Mutating a minibinder against a kinase-like domain from Cantharellus anzutake

The target is a kinase-like domain-containing protein from Cantharellus anzutake.

Target sequence: MPYCRSQSPSSFSQHLAREMKVWGRLRHENIARLYGYIAKVKENVLTAGFVSPWCQNGTITTYLKSNPRADRFTLFRDVSCGLRYLHTHEPPIVHGDIKPDNVVIGDNERALITDFGLSKIMDGVKTGQTSTNFAISGSPRYMAPELMRDTDGKPLRTPKSDIWAYGCTSMQILVDKPPYAEKNNLQVFHCLLGGQSPYDWDLNVEYELVFSMCCHQEPSDRPTIGAVVEKLAFSRE

Starting minibinder: MRRYRVRRRVRVRYGDRLRTVTADLDIEEDDDGNQLVTVNTDDLEDVRDEFAAEDDDDDRRRRFYTIYVE

Co-folded model of the target and the binder:
Amino acid sequence: MPYCRSQSPSSFSQHLAREMKVWGRLRHENIARLYGYIAKVKENVLTAGFVSPWCQNGTITTYLKSNPRADRFTLFRDVSCGLRYLHTHEPPIVHGDIKPDNVVIGDNERALITDFGLSKIMDGVKTGQTSTNFAISGSPRYMAPELMRDTDGKPLRTPKSDIWAYGCTSMQILVDKPPYAEKNNLQVFHCLLGGQSPYDWDLNVEYELVFSMCCHQEPSDRPTIGAVVEKLAFSRE
Amino acid sequence: MRRYRVRRRVRVRYGDRLRTVTADLDIEEDDDGNQLVTVNTDDLEDVRDEFAAEDDDDDRRRRFYTIYVE
């Protein structure tokens, strides 16, 4: 099905507008500003997108390649602070796609979380109201394993699945290696189903202990983002 | 509701591809004081056609872009 079955193009625009009002009101030093959006159908072609400030420093991956001596602790702490801002909303805001591609570096060289909710919006357009995506679209590399085990066909993103993705993202910031390094996306999918850890943790390294806690197989055993932020503050010592 | 138009260079991203175009931005302030910025999609047609010249016709009719404003 190439588009949302229960939504017309005008209904999609209204849905997008509601989602963008949530993001557009967010103000935090580690959350990218959302200026607006586009959504227009012309000749049966949907043109849609987010409008946001350009970050000259690019994504965190690009930035770290150009600045290998950057203060990596500050950067993954920045991400944790941005995620705490989302998770402490009432009701909590689940980002749903934490990964290095969605972390950009602002002009002050601090990390900003961007592009939250995009894949959920686009899945609604392609498959109707269902948030289920049967085909593997995008990269499973940062997805929590329970998102792969959902037998209802509805991936249920939660604050705890964000915590898993944060742990993977922050470990990559720390060591410049993606989760399940040297594995392709199909192999990563099998690792997730098999319960394999995304990294070989060195639990004697302070930050790796915190990130290993974020990557527990059981979501209820993962820390809250508030606990993560607190643990990172003490680990700097 | 306040509305005005400005013409700006913007960067249009689709996947790993990025292009710069000049486009009209329509800016309106909603009831909560937030600015909503939209881009005249006619100004995006050439970039959209460039991106569509790539393979993967299944996604051609519903591409989602990120538009950066400097």

Every structure and binding change described here is a computer model's prediction, not an experimental observation.

1. The first candidate is E45->T + I67->K + E70->D. In the starting binder, E45 forms a salt bridge with target K42, I67 lies against target I38 and V51 while its backbone pairs with F50 and S52, and E70 rests on target W54. For this mutant, predicted target binding is greatly diminished, so the start remains the working design. The model cannot place the candidate reliably. Putting a charged lysine on a hydrophobic patch is a plausible cause, but its effect cannot be separated from the other two.

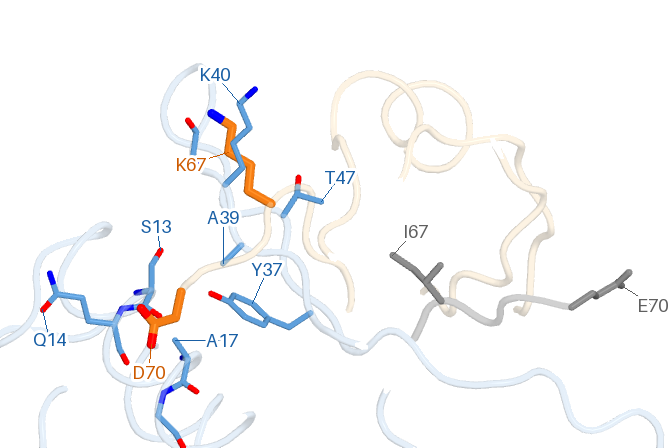
I67->K and E70->D, with the candidate laid onto the earlier design's pose near target Y37, K40 and T47; old side chains are gray, new ones orange and target residues blue. In every panel, a dashed line is a polar contact in that particular model; the description keeps to bonds found in a majority of the models.

2. Next is R11->Y + D42->V + F64->Y. Binder R11 touches target W54, binder D42 pairs with target K42, and binder F64 sits among target A48, G49, F50, L118 and M122. Under these mutations, the predicted affinity moves downward, and they are dropped. Again no trustworthy complex emerges. Removing a charge pair or pushing a hydroxyl into a greasy site could each be costly.

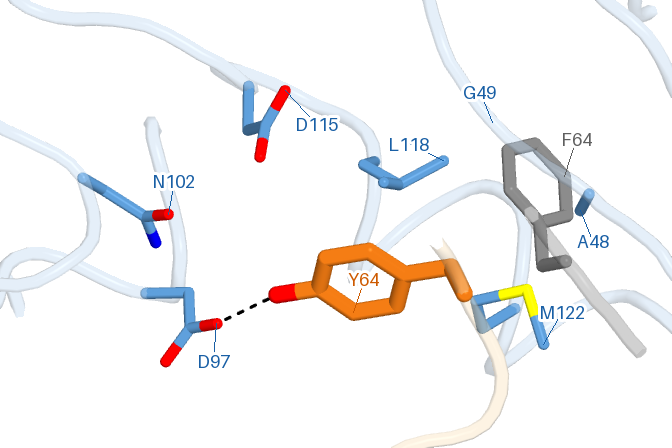
F64->Y, with target A48, G49, L118 and M122.

3. Y68->R replaces an aromatic residue in the binder's fourth strand that leans on target P53 and W54. The expected effect on affinity is detrimental, and the tyrosine stays. The binding pose is too uncertain to read, though a flexible, charged side chain may be a poor substitute for a flat ring beside proline and tryptophan.

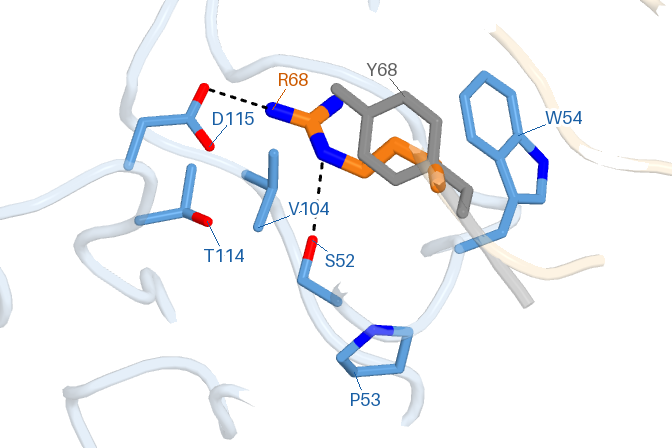
Y68->R, with target P53, W54 and D115.

4. R11->H changes the first-strand residue that touches target W54. Should this mutation be made, recognition of the target is predicted to improve, and the candidate becomes the working design. Histidine keeps the W54 contact. Binder R13 gains hydrogen bonds to target N102 and the backbone of D101, and binder R48 reaches target V45, while binder V37 loses its backbone bond to target Y37. A compact ring may suit the tryptophan better than arginine does, and may help nearby R13 settle.

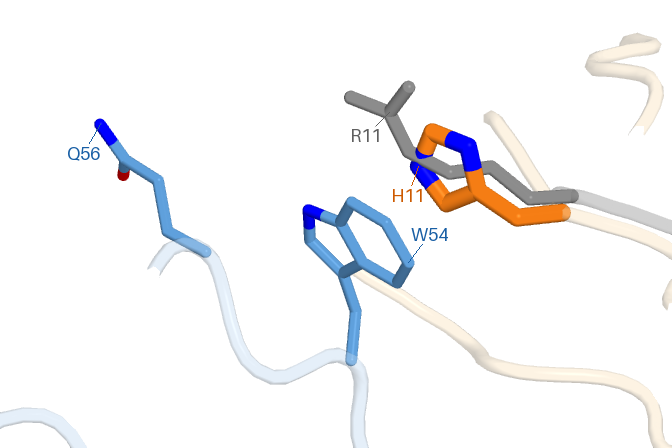
R11->H, with target W54 and Q56.

5. This candidate is R61->F + R62->Q + E70->S. Binder R61 makes a backbone hydrogen bond with target L46, R62 lies against that same leucine, and E70 touches target W54. With these mutations, predicted binding comes out about equal to the working design, which is kept. F61 takes up contact with L46, Q62 only grazes target M122 and V125, and S70 hardly reaches W54. Binder V69 gains contact with target Y35 and V51, while R13 loses its bond to D101. The gains and losses may simply cancel.

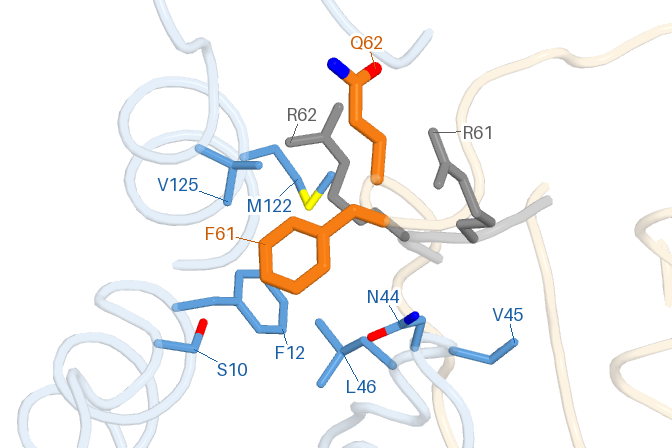
R62->Q and R61->F, with target V45, L46, M122 and V125.

6. Now comes Q35->T + V39->A + I67->V. Binder Q35 just brushes target R33 and Y35, V39 contacts target I38 and V51, and I67 contacts target I38 while pairing with the target's backbone. The mutant's modelled target binding is sharply diminished, and it is set aside. No dependable pose is found. V39 and I67 cover the same hydrophobic patch, so shortening both probably leaves it underfilled, although Q35->T may contribute.

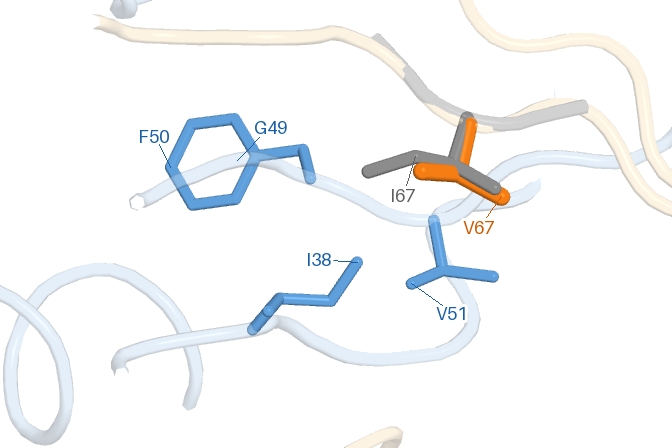
I67->V, with target I38, F50 and V51.

7. Y68->R returns, now in the binder that carries H11, where the tyrosine still lies against target P53 and W54. Under this mutation, the computed affinity moves downward, so the working design is unchanged. This time the contacts are readable: arginine keeps W54 and forms a salt bridge with target D115, but gives up P53. Binder R13 also ends up near the like charge of target K99. The new ion pair apparently does not make up for the missing ring.

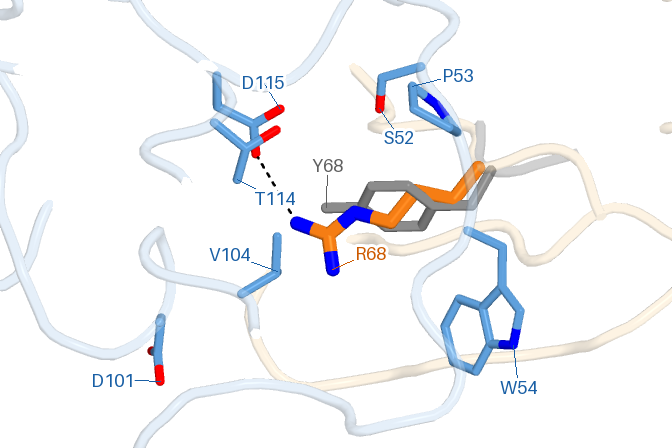
Y68->R, with target P53, W54, D101 and D115.

8. F64->L alters the binder residue nestled between target A48 and the helical residues L118, I121 and M122. No effect on affinity is expected, and phenylalanine is retained. Leucine holds those contacts and also reaches target F12, L16 and G49, while R13 again sits close to target K99. This site seems to need hydrophobic bulk more than an aromatic ring.

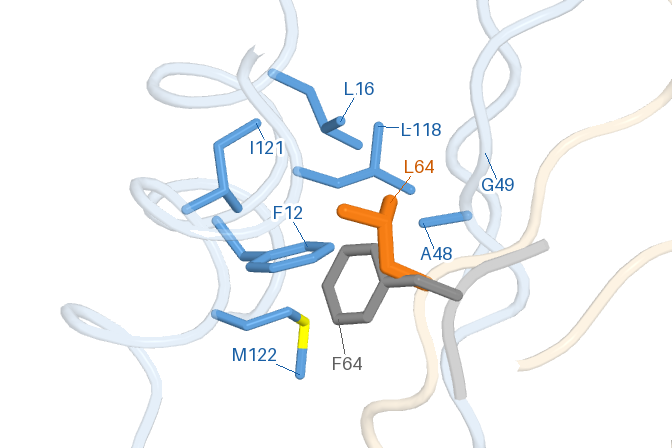
F64->L, with target F12, L16, A48, L118, I121 and M122.

9. T66->S removes a methyl group from a binder residue that both presses against target D115 and hydrogen-bonds to it. Should it be made, predicted recognition of the target will improve, so S66 joins H11 in the working design. Serine keeps the hydrogen bond without the close packing. Binder Y68 now bonds to D115 as well and loses contact with target P53. A smaller side chain may fit more comfortably beside the carboxylate, though the contacts do not settle the reason.

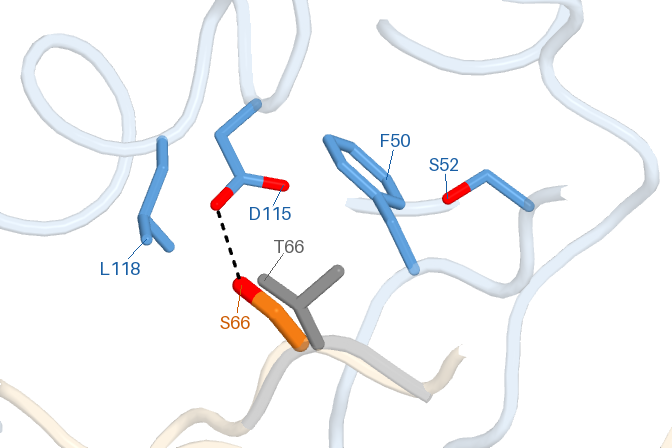
T66->S, with target F50, S52, D115 and L118.

10. Y68->F takes the hydroxyl off the binder tyrosine, which now touches target W54 and bonds to target D115. With phenylalanine, modelled binding comes out about level with the working design, and tyrosine stays. F68 loses the hydrogen bond but contacts both P53 and W54, while binder T41 slips off target T47. Taken with the arginine candidates, this suggests that the ring is what matters at position 68.

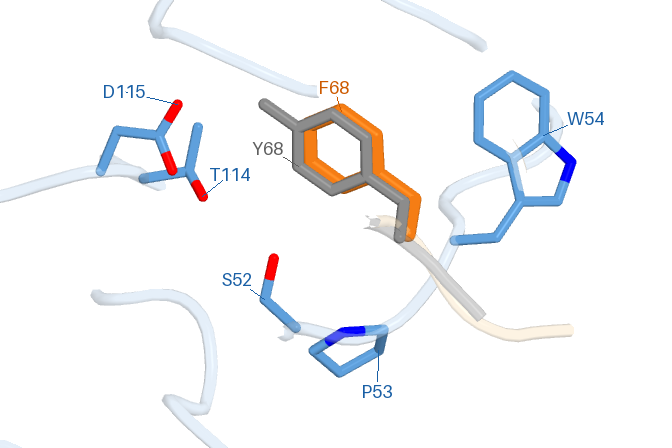
Y68->F, with target P53, W54 and D115.

11. The next set is H11->R + T41->L + D59->G. Binder H11 touches target W54, T41 sits against target I38, K40 and T47, and the loop residue D59 has no lasting target contact. In this mutant, predicted target binding is greatly diminished, and nothing is carried forward. R11 still meets W54, L41 keeps I38 and K40 but not T47, and G59 stays out of contact. Binder R13, V39 and D42 lose their links to target N102, V51 and K42 respectively, despite new backbone bonds elsewhere. Undoing R11->H probably accounts for some of the drop, but a bulkier residue at 41 or a floppier loop could add to it.

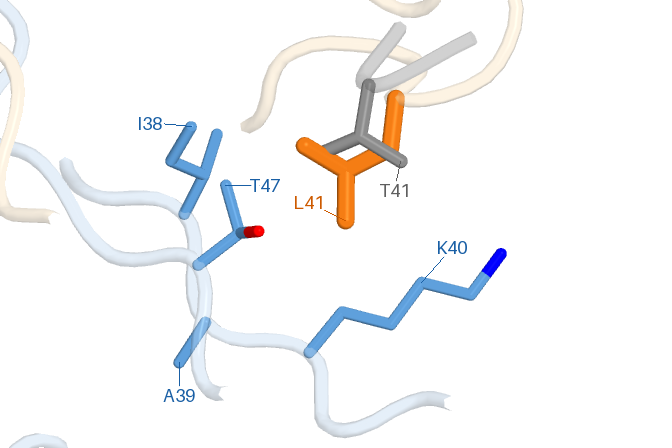
T41->L, with target I38, K40 and T47.

12. V39->A, this time alone, shortens the third-strand binder residue that rests on target V51. Under it, the predicted affinity moves downward, and valine is kept. Alanine loses V51 and only skims target Y37 and I38. The binder's helix also changes partners: D42 switches from target K42 to K40, and T41 and R48 lose contact with target T47 and V45 respectively. Valine's branched side chain is likely needed to fill this spot, which fits the result for candidate 6.

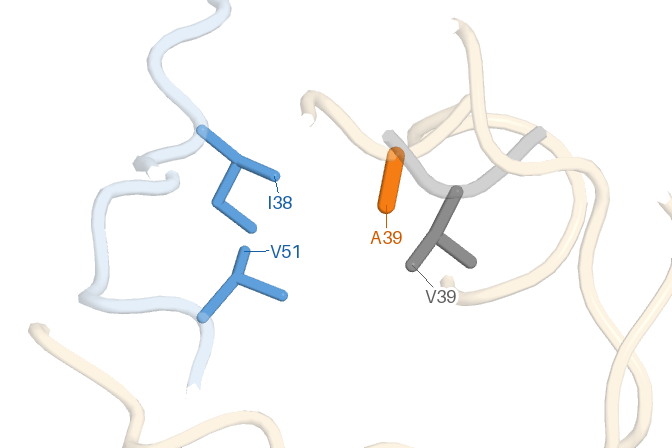
V39->A, with target I38 and V51.

13. N34->D + L36->D + R62->L changes three binder residues that make only glancing contact: N34 with target R27, L36 with target M20, Y35 and G36, and R62 with target L46. The predicted effect on affinity is beneficial, and all three enter the working design. D34 forms salt bridges with target R27 and R33, L62 settles against L46, and D36 only brushes Y35. Binder Q35 also closes onto target Y35, while the helix loses some contacts, including the pair between D42 and target K42. An acid facing arginines and a leucine facing a leucine are both sensible matches, but neither is tested alone.

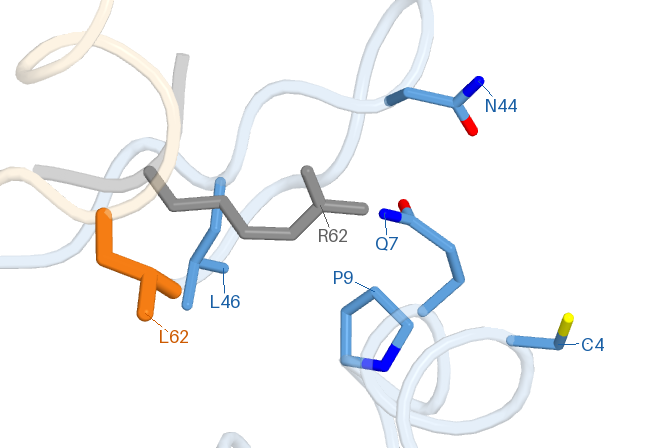
R62->L, with target P9, N44 and L46.

14. Another triple is Q35->L + R48->E + F64->L. Binder Q35 lies against target Y35, R48 hydrogen-bonds to target T47, and F64 occupies the site by target A48, L118, I121 and M122. Should these be made, recognition of the target is expected to continue essentially unaltered, so the working design stands. L35 keeps Y35, E48 forms a salt bridge with target K40, and L64 trades A48 for F50. Binder D49 gains a salt bridge with target K42, while binder L18 loses W54. The changes look like an even exchange.

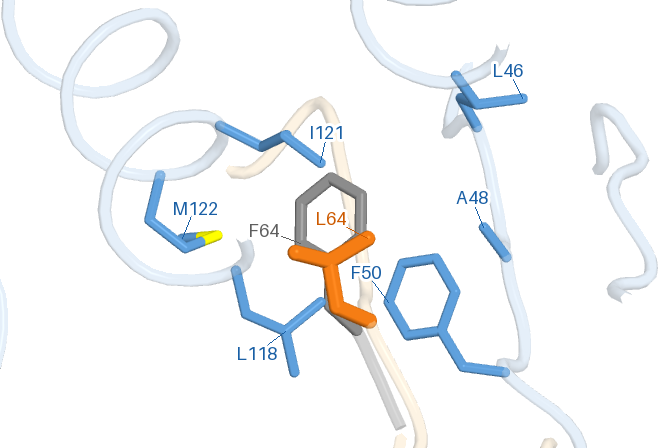
F64->L, with target F50, L118, I121 and M122.

15. R48->E by itself reverses the charge of the binder helix residue that bonds to target T47. With it, computed binding comes out about equal to the working design, and arginine remains. Glutamate again pairs with target K40, and binder L62 picks up target M122. One polar interaction seems to replace another of similar worth.

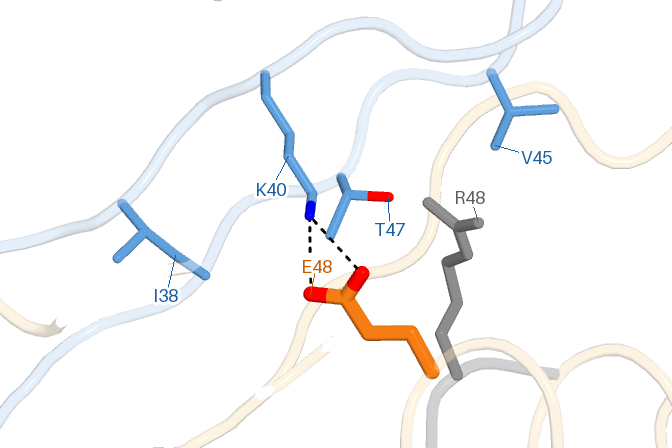
R48->E, with target K40, V45 and T47.

The best design overall is candidate 13, which carries R11->H + N34->D + L36->D + R62->L + T66->S. It is predicted to bind far better than the start, and its interface is modelled with confidence.

Final minibinder: MRRYRVRRRVHVRYGDRLRTVTADLDIEEDDDGDQDVTVNTDDLEDVRDEFAAEDDDDDRRLRFYSIYVE

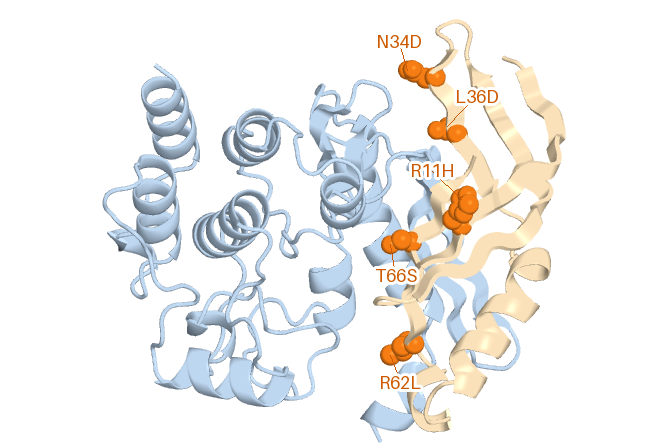
The whole final complex, with the target pale blue, the binder pale orange and side chains that differ from the start as orange spheres.

The predictions favor a binder that pairs its strands with the target's. Binder Y65, I67 and V69 make backbone bonds along target A48, F50, S52 and W54, and binder V37 does so with target Y35. Branched hydrophobic side chains at binder positions 37, 39 and 67 cover the patch around target I38 and V51. Position 64 needs a sizeable nonpolar residue, phenylalanine or leucine, against target L118, I121 and M122. Near target W54, the model prefers histidine to arginine at 11 and an aromatic ring at 68, and beside target D115 it prefers serine to threonine at 66. Aspartate at 34, facing target R27 and R33, and leucine at 62, against target L46, are favored as part of a set with D36. Position 48 accepts either charge.

The predictions argue against alanine at 39 and arginine at 68. Lysine or valine at 67, tyrosine at 64 and leucine at 41 also call for caution, though each appears only alongside other mutations. An extra salt bridge does not by itself raise predicted affinity, so the hydrophobic and aromatic contacts are the ones to protect first.